Substitutions in a minibinder designed against hemerythrin

The target was hemerythrin from Pseudomonadota: MKPSENPAPIWSDSLLLGHAAIDGEHEQLAELIERMRRAAAPEMAQALDAVLQHAASHFAAENELMRATAFPPRDCHISEHEAVLSTLRGVRARLERGEFKVARRVADELAAWFPPHVQHLDSALTHWLCKLQHGAKPVVLRVGRKSEAALAC

The starting binder was: MSRLEEIRERLENAARHVIKHVKLMSVDSDGDTPREARFRAALRRIEAQLKSFAHLVLDEDPDGEIDPDELMKLMSEQREKFIKLFREL

Modelled complex:
């Protein structure tokens, strides 16, 4: 059964963290990962490049926030970002040599990795950022598939 | 749910995340990485995640209600559960 016949999106309101800029980047990255999962062989290089380019830019922005605010667990979080990018670059090189299956596999594993990365690592960052600005954690209300930051974060 | 039970659940979720991260990193290796090296990499990753989580828990506990020794005990328990789960993979 082909994944493209009934693709399950990885994005849902359960991934909203209550930080508008970060949430927007996450929704975009999720869409690019889903597109890569559906890409046929001729389009796979472009799809992987789009994921890699967005992920690299988004991770760099998060890494800068973590460093600038002295986020205590930043080394672990940054290391995870670096490992993901290194893997994607390695797979890109293999795709250049015609290894389409490895590119398909990395898309599936990236889709499985992304939601818990957001829910566990990025949520800690957004709570930290909100604490520095307001002295309280952001609250994301998920009633009715809608999320709001109750603390204006 | 008690404060410690909530922390235990968050630690269990962190351990499951490490498994997914290790699977992602393994894609580029073609499966040629020796099992012992994969185990050591996974172990380093879970220990880093547990340490990061401990920092967050203690930062979220400004009144010092969480006993650091109890937190370390919970982390040790989760590390042992992770090792058992990973070896079964």
């Amino acid at each position: 059964m082909k994944p493209s016949e009934n693709p399950a999106p990885i994005w849902s309101d359960s991934l909203l963290l209550g930080h508008a800029a970060i949430d927007g980047e996450h929704e975009q990255l999720a869409e690019l990962i889903e597109r890569m999962r559906r890409a046929a062989a001729p389009e796979m290089a472009q799809a992987l490049d789009a994921v890699l380019q967005h992920a690299a830019s988004h991770f760099a922005a998060e890494n800068e926030l973590m460093r600038a605010t002295a986020f205590p667990p930043r080394d672990c979080h940054i290391s995870e970002h670096e490992a993901v990018l290194s893997t994607l670059r390695g797979v890109r090189a293999r795709l250049e040599r015609g290894e389409f299956k490895v590119a398909r596999r990395v898309a599936d594993e990236l889709a499985a990795w992304f939601p818990p990365h957001v829910q566990h690592l990025d949520s800690a960052l957004t709570h930290w950022l909100c604490k520095l600005q307001h002295g309280a954690k952001p609250v994301v209300l998920r009633v009715g598939r809608k999320s709001e930051a109750a603390l204006a974060c | 749910m008690s404060r410690l039970e909530e922390i235990r659940e968050r630690l269990e979720n962190a351990a499951r995340h490490v498994i997914k991260h290790v699977k992602l990193m393994s894609v580029d290796s073609d499966g040629d990485t020796p099992r012992e090296a994969r185990f050591r990499a996974a172990l380093r990753r879970i220990e880093a995640q547990l340490k990061s989580f401990a920092h967050l828990v203690l930062d979220e506990d400004p009144d010092g209600e969480i006993d650091p020794d109890e937190l370390m005990k919970l982390m040790s328990e989760q590390r042992e559960k992770f090792i058992k789960l990973f070896r079964e993979l």

All structures and effects on binding were predicted by computation, and none was measured.

The first trial changed the binder's A to L at position 14 and K to R at position 23, which together were predicted to be helpful. Both lay in the first helix. L14, like the alanine, made no lasting target contact, whereas R23 kept lysine's contact with target E109 and added a salt bridge. That bridge was the likelier source of the gain, though neither substitution was tested alone. Both entered the parent sequence, the best design so far.

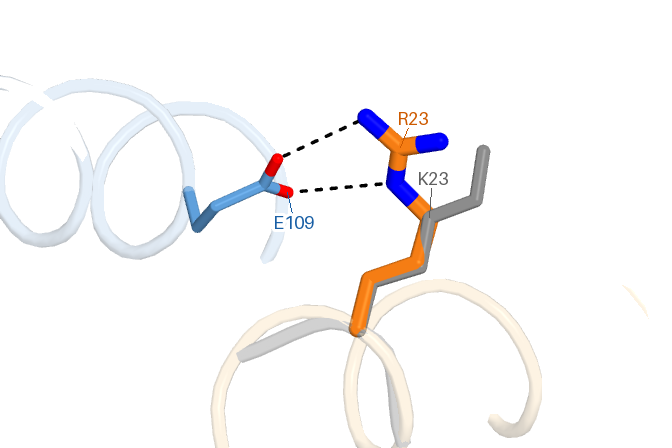
K to R at position 23 beside target E109, with the old side chain gray, the new one orange and target residues blue. Only one of the repeated predictions is pictured each time, with dashes for its possible hydrogen bonds; some don't hold up in repeat predictions, and the text doesn't count them.

With H to Y at position 17 and V to D at position 27, predicted affinity was far lower. Binder H17 had hydrogen-bonded to target E80, and binder V27 had rested against target R105, V106 and E109. The variant could not be placed reliably, so crowding by tyrosine and repulsion of aspartate by target E109 remained conjectures.

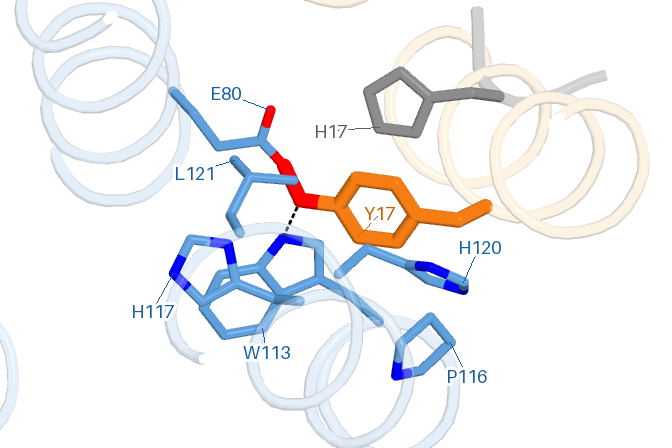
H to Y at position 17, with target E80, W113, P116 and H117.

Changing Q to E at position 49, in the second helix, was predicted to be harmless but brought no gain. Contact with target C76 survived, while a hydrogen bond to target E80 gave way to two neighboring negative charges. The contacts did not explain why this cost so little. The parent sequence kept Q49.

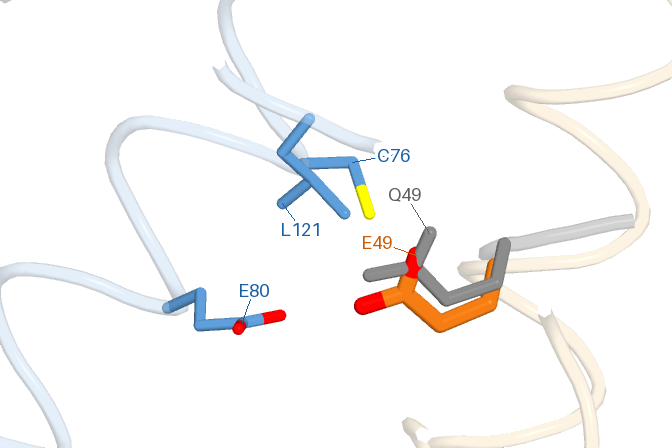
Q to E at position 49, with target C76 and E80.

The pairing of L to I at position 24 with S to I at position 52 was expected to reduce affinity sharply. Binder I24 retained leucine's contacts with target V84, E109, L110 and W113 and added T87, while binder I52 met target P73 and C76 more fully than serine had. Lost contact was therefore no explanation; isoleucine, which branches next to the backbone, may have fitted poorly at either site.

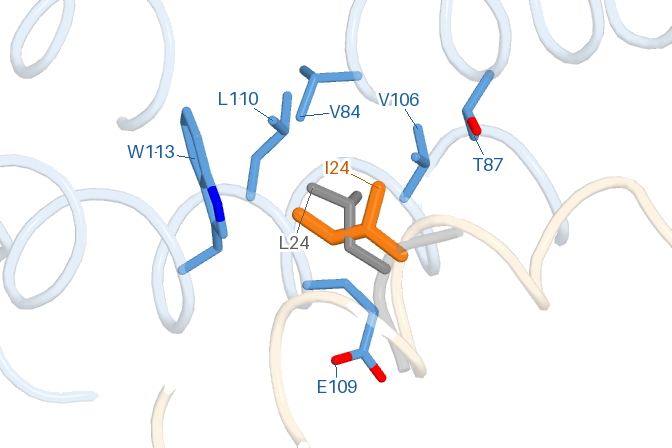
L to I at position 24, with target V84, T87, L110 and W113.

A variant with N to V at position 13 and L to K at position 56 was predicted to bind much worse. Valine only grazed target H120, against which asparagine had rested. Lysine gave up leucine's contacts with target P73 and A124, a nonpolar patch probably ill suited to a charge. The salt bridge from binder D59 to target K131 also disappeared.

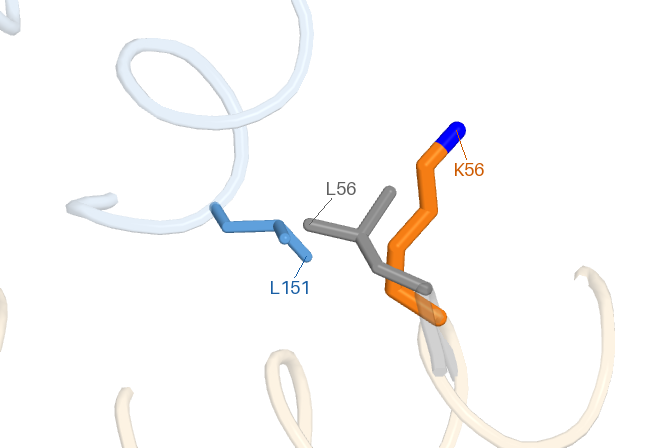
L to K at position 56, with target L151 and the old binder overlaid on the new pose.

Substituting S to W at both positions 26 and 52 was predicted to be harmful. Binder W26 lost serine's glancing contact with target R105. Binder W52 lay against target P73, where serine had brushed both P73 and C76. The two large rings thus gained little contact and may have been awkward to accommodate.

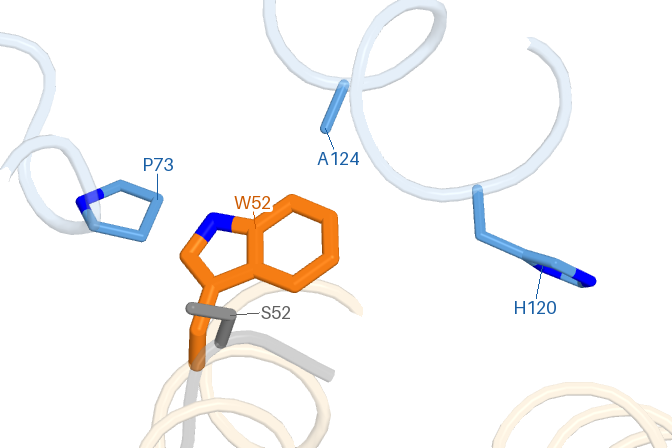
S to W at position 52, with target P73, H120 and A124 and the old binder overlaid on the new pose.

After H to Q at position 17 and D to I at position 28, predicted affinity was essentially unchanged. Glutamine preserved the hydrogen bond to target E80 but lost contact with W113 and H117. Isoleucine traded the salt bridge with target R94 for a backbone hydrogen bond and broader packing that included target T87. Gains and losses may have cancelled, and neither substitution was retained.

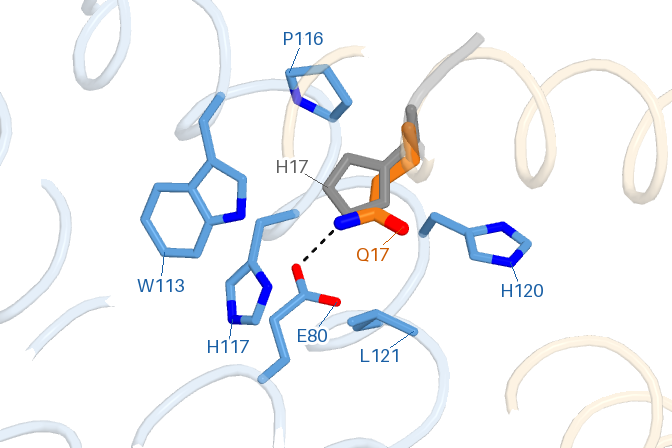
H to Q at position 17, with target E80, W113, P116 and H117.

Together, H to M at position 21 and D to E at position 28 were expected to enhance affinity. Methionine kept histidine's contacts with target E80 and W113 and also reached A83 and V84, nonpolar residues suited to its flexible, hydrophobic chain. Binder E28 stayed against target G90 and V91, with a backbone hydrogen bond to target R94 replacing the salt bridge, while binder V27 lost its own such bond. The added packing plausibly helped, although the two effects were not separated. Both substitutions joined the parent sequence.

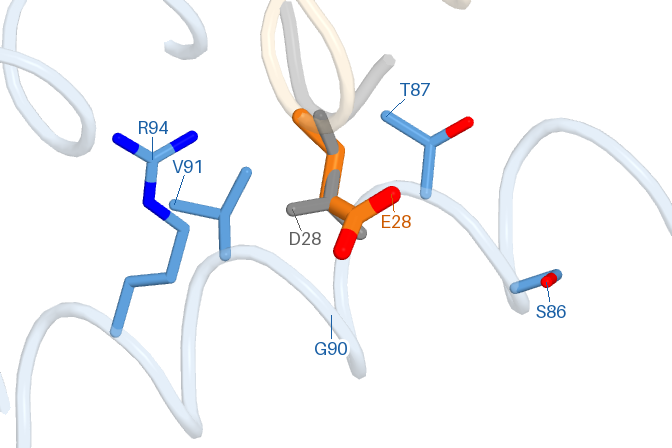
D to E at position 28, with target G90, V91 and R94.

The single substitution H to E at position 17 was predicted to be helpful. Histidine's hydrogen bond to target E80 was lost, but glutamate formed hydrogen bonds with target W113 and H117 and lay against P116 and L121. A carboxylate is a good acceptor for ring NH groups, and these bonds apparently outweighed the like charge of target E80 nearby. E17 was carried forward.

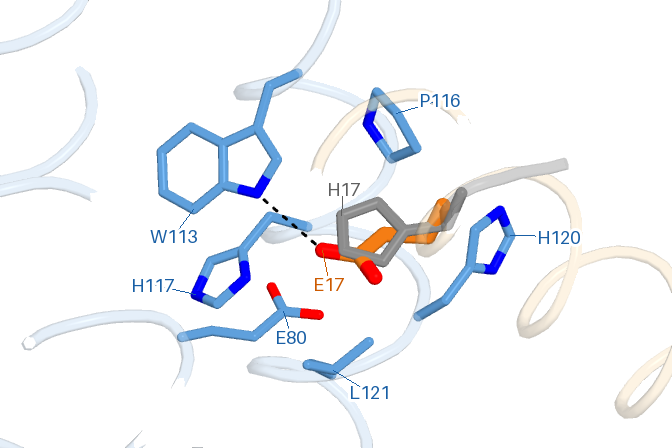
H to E at position 17, with target E80, W113, H117 and L121.

Predicted affinity fell steeply with M to Q at position 21 and S to F at position 52. Glutamine hydrogen-bonded to target E80 but abandoned A83 and V84, while phenylalanine left target C76 and reached L121 and A124. Binder E17 lost both hydrogen bonds, and binder N13 parted from target H120, suggesting that the pair had shifted the wider interface.

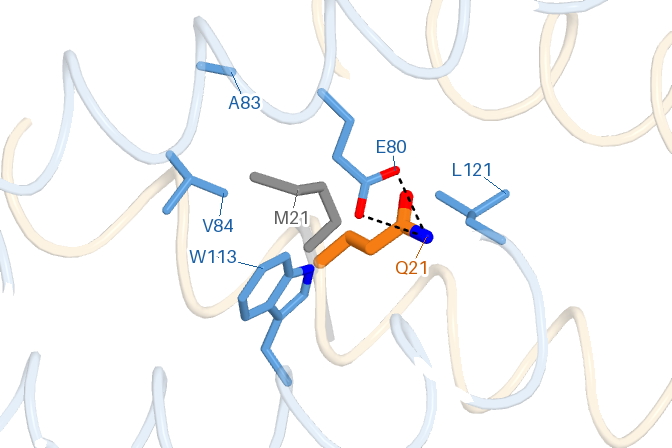
M to Q at position 21, with target E80, A83, V84 and W113.

The design carrying N to G at position 13 and R to N at position 45 was predicted to bind worse. Glycine, which lacks a side chain and tends to destabilize helices, scarcely met target H120. In the second helix, asparagine lost arginine's hydrogen bond to target S79, probably for want of reach.

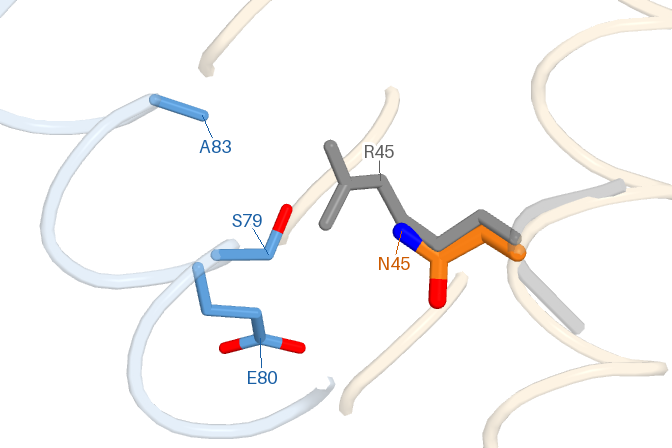
R to N at position 45, with target S79, E80 and A83.

Combining K to A at position 20 with L to M at position 56 was predicted to be very harmful. Alanine kept lysine's contact with target W113 but not A112. Methionine only skimmed target P73 and A124, whereas leucine had sat against P72 and P73. The hydrogen bond from binder E17 to target H117 also went, and a new salt bridge from binder R45 to target E80 evidently did not compensate.

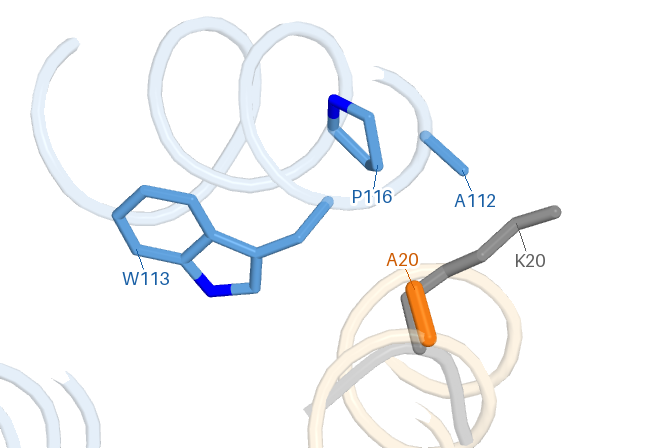
K to A at position 20, with target A112, W113 and P116.

The trial of K to P at position 20 and R to K at position 23 gave a much lower predicted affinity. Proline lost contact with target A112, lysine lost the salt bridge to target E109, and binder E17 lost both hydrogen bonds. Having no backbone NH, proline may also have distorted the first helix.

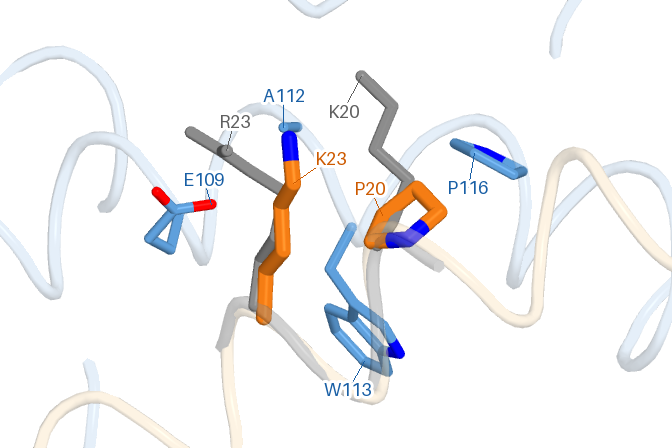
K to P at position 20 and R to K at position 23, with target E109, A112 and W113.

R to N at position 45, now paired with D to R at position 63, was expected to reduce affinity. Position 63, in a binder loop, made no persistent target contact with either side chain. The hydrogen bond to target S79 again vanished, which pointed to a useful role for binder R45 without isolating it.

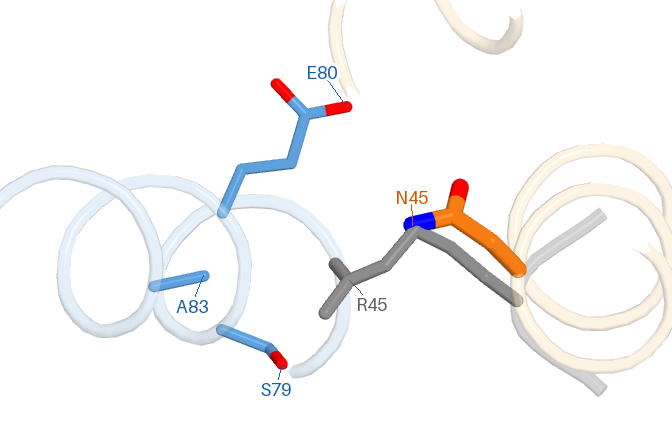
R to N at position 45, shown with target S79, E80 and A83.

With L to K at position 14 and K to R at position 20, the binder was predicted to bind far worse. Position 14 only brushed target L121 either way, while arginine kept target W113 but exchanged A112 for P116. Binder E17 lost its own contact with that proline, and binder Q49 its hydrogen bond to target E80. Arginine may have crowded its neighbor, or lysine may have unsettled the binder's internal packing.

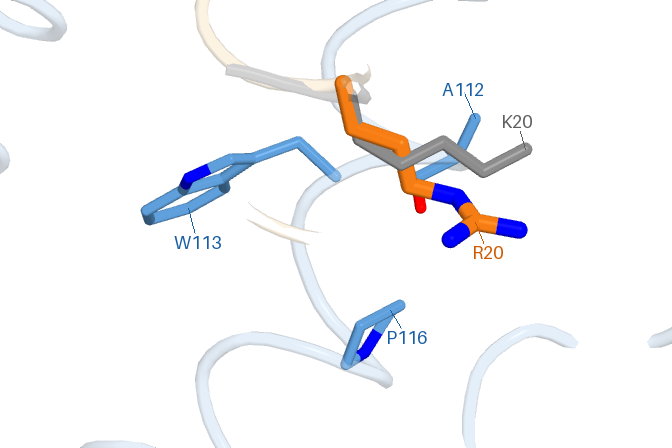
K to R at position 20, with target A112, W113 and P116.

The best design carried L14, E17, M21, R23 and E28 and was predicted to bind far better than the start, with a confidently modelled interface. Its sequence was: MSRLEEIRERLENLAREVIKMVRLMSVESDGDTPREARFRAALRRIEAQLKSFAHLVLDEDPDGEIDPDELMKLMSEQREKFIKLFREL

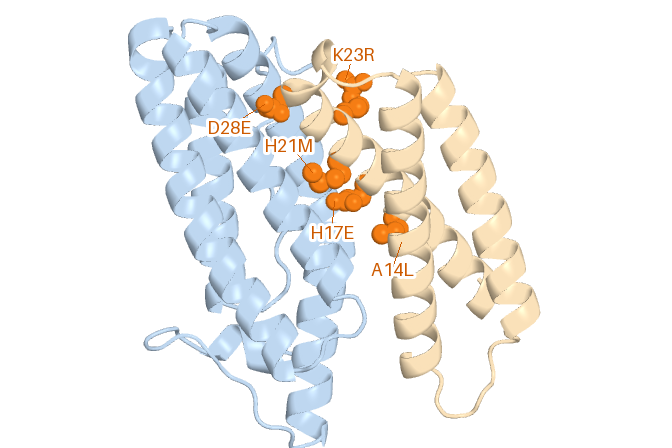
The final complex, with the target pale blue, the binder pale orange and side chains that differ from the start as orange spheres.

The predictions favored a first helix that combined nonpolar packing with well-placed polar groups. Methionine at position 21 and leucine at 24 covered target V84 and W113, flanked by binder M25 and V27. Glutamate at 17, the only substitution shown to help on its own, accepted hydrogen bonds from target W113 and H117. Lysine at 20 lay along target A112 and W113, arginine at 23 paired with target E109, and asparagine at 13 met target H120. A salt bridge from position 28 appeared dispensable.

On the second helix, the predictions favored a long hydrogen-bond donor at 45, a small residue at 52 and leucine at 56, while binder D59 paired with target K131 and position 49 tolerated glutamine or glutamate. They disfavored designs with bulk at 52, isoleucine at 24, glutamine at 21, tyrosine at 17 with aspartate at 27, or any tested replacement of binder N13, K20 or L56. Each of these cautions came from paired substitutions, so the share of any one residue remained uncertain.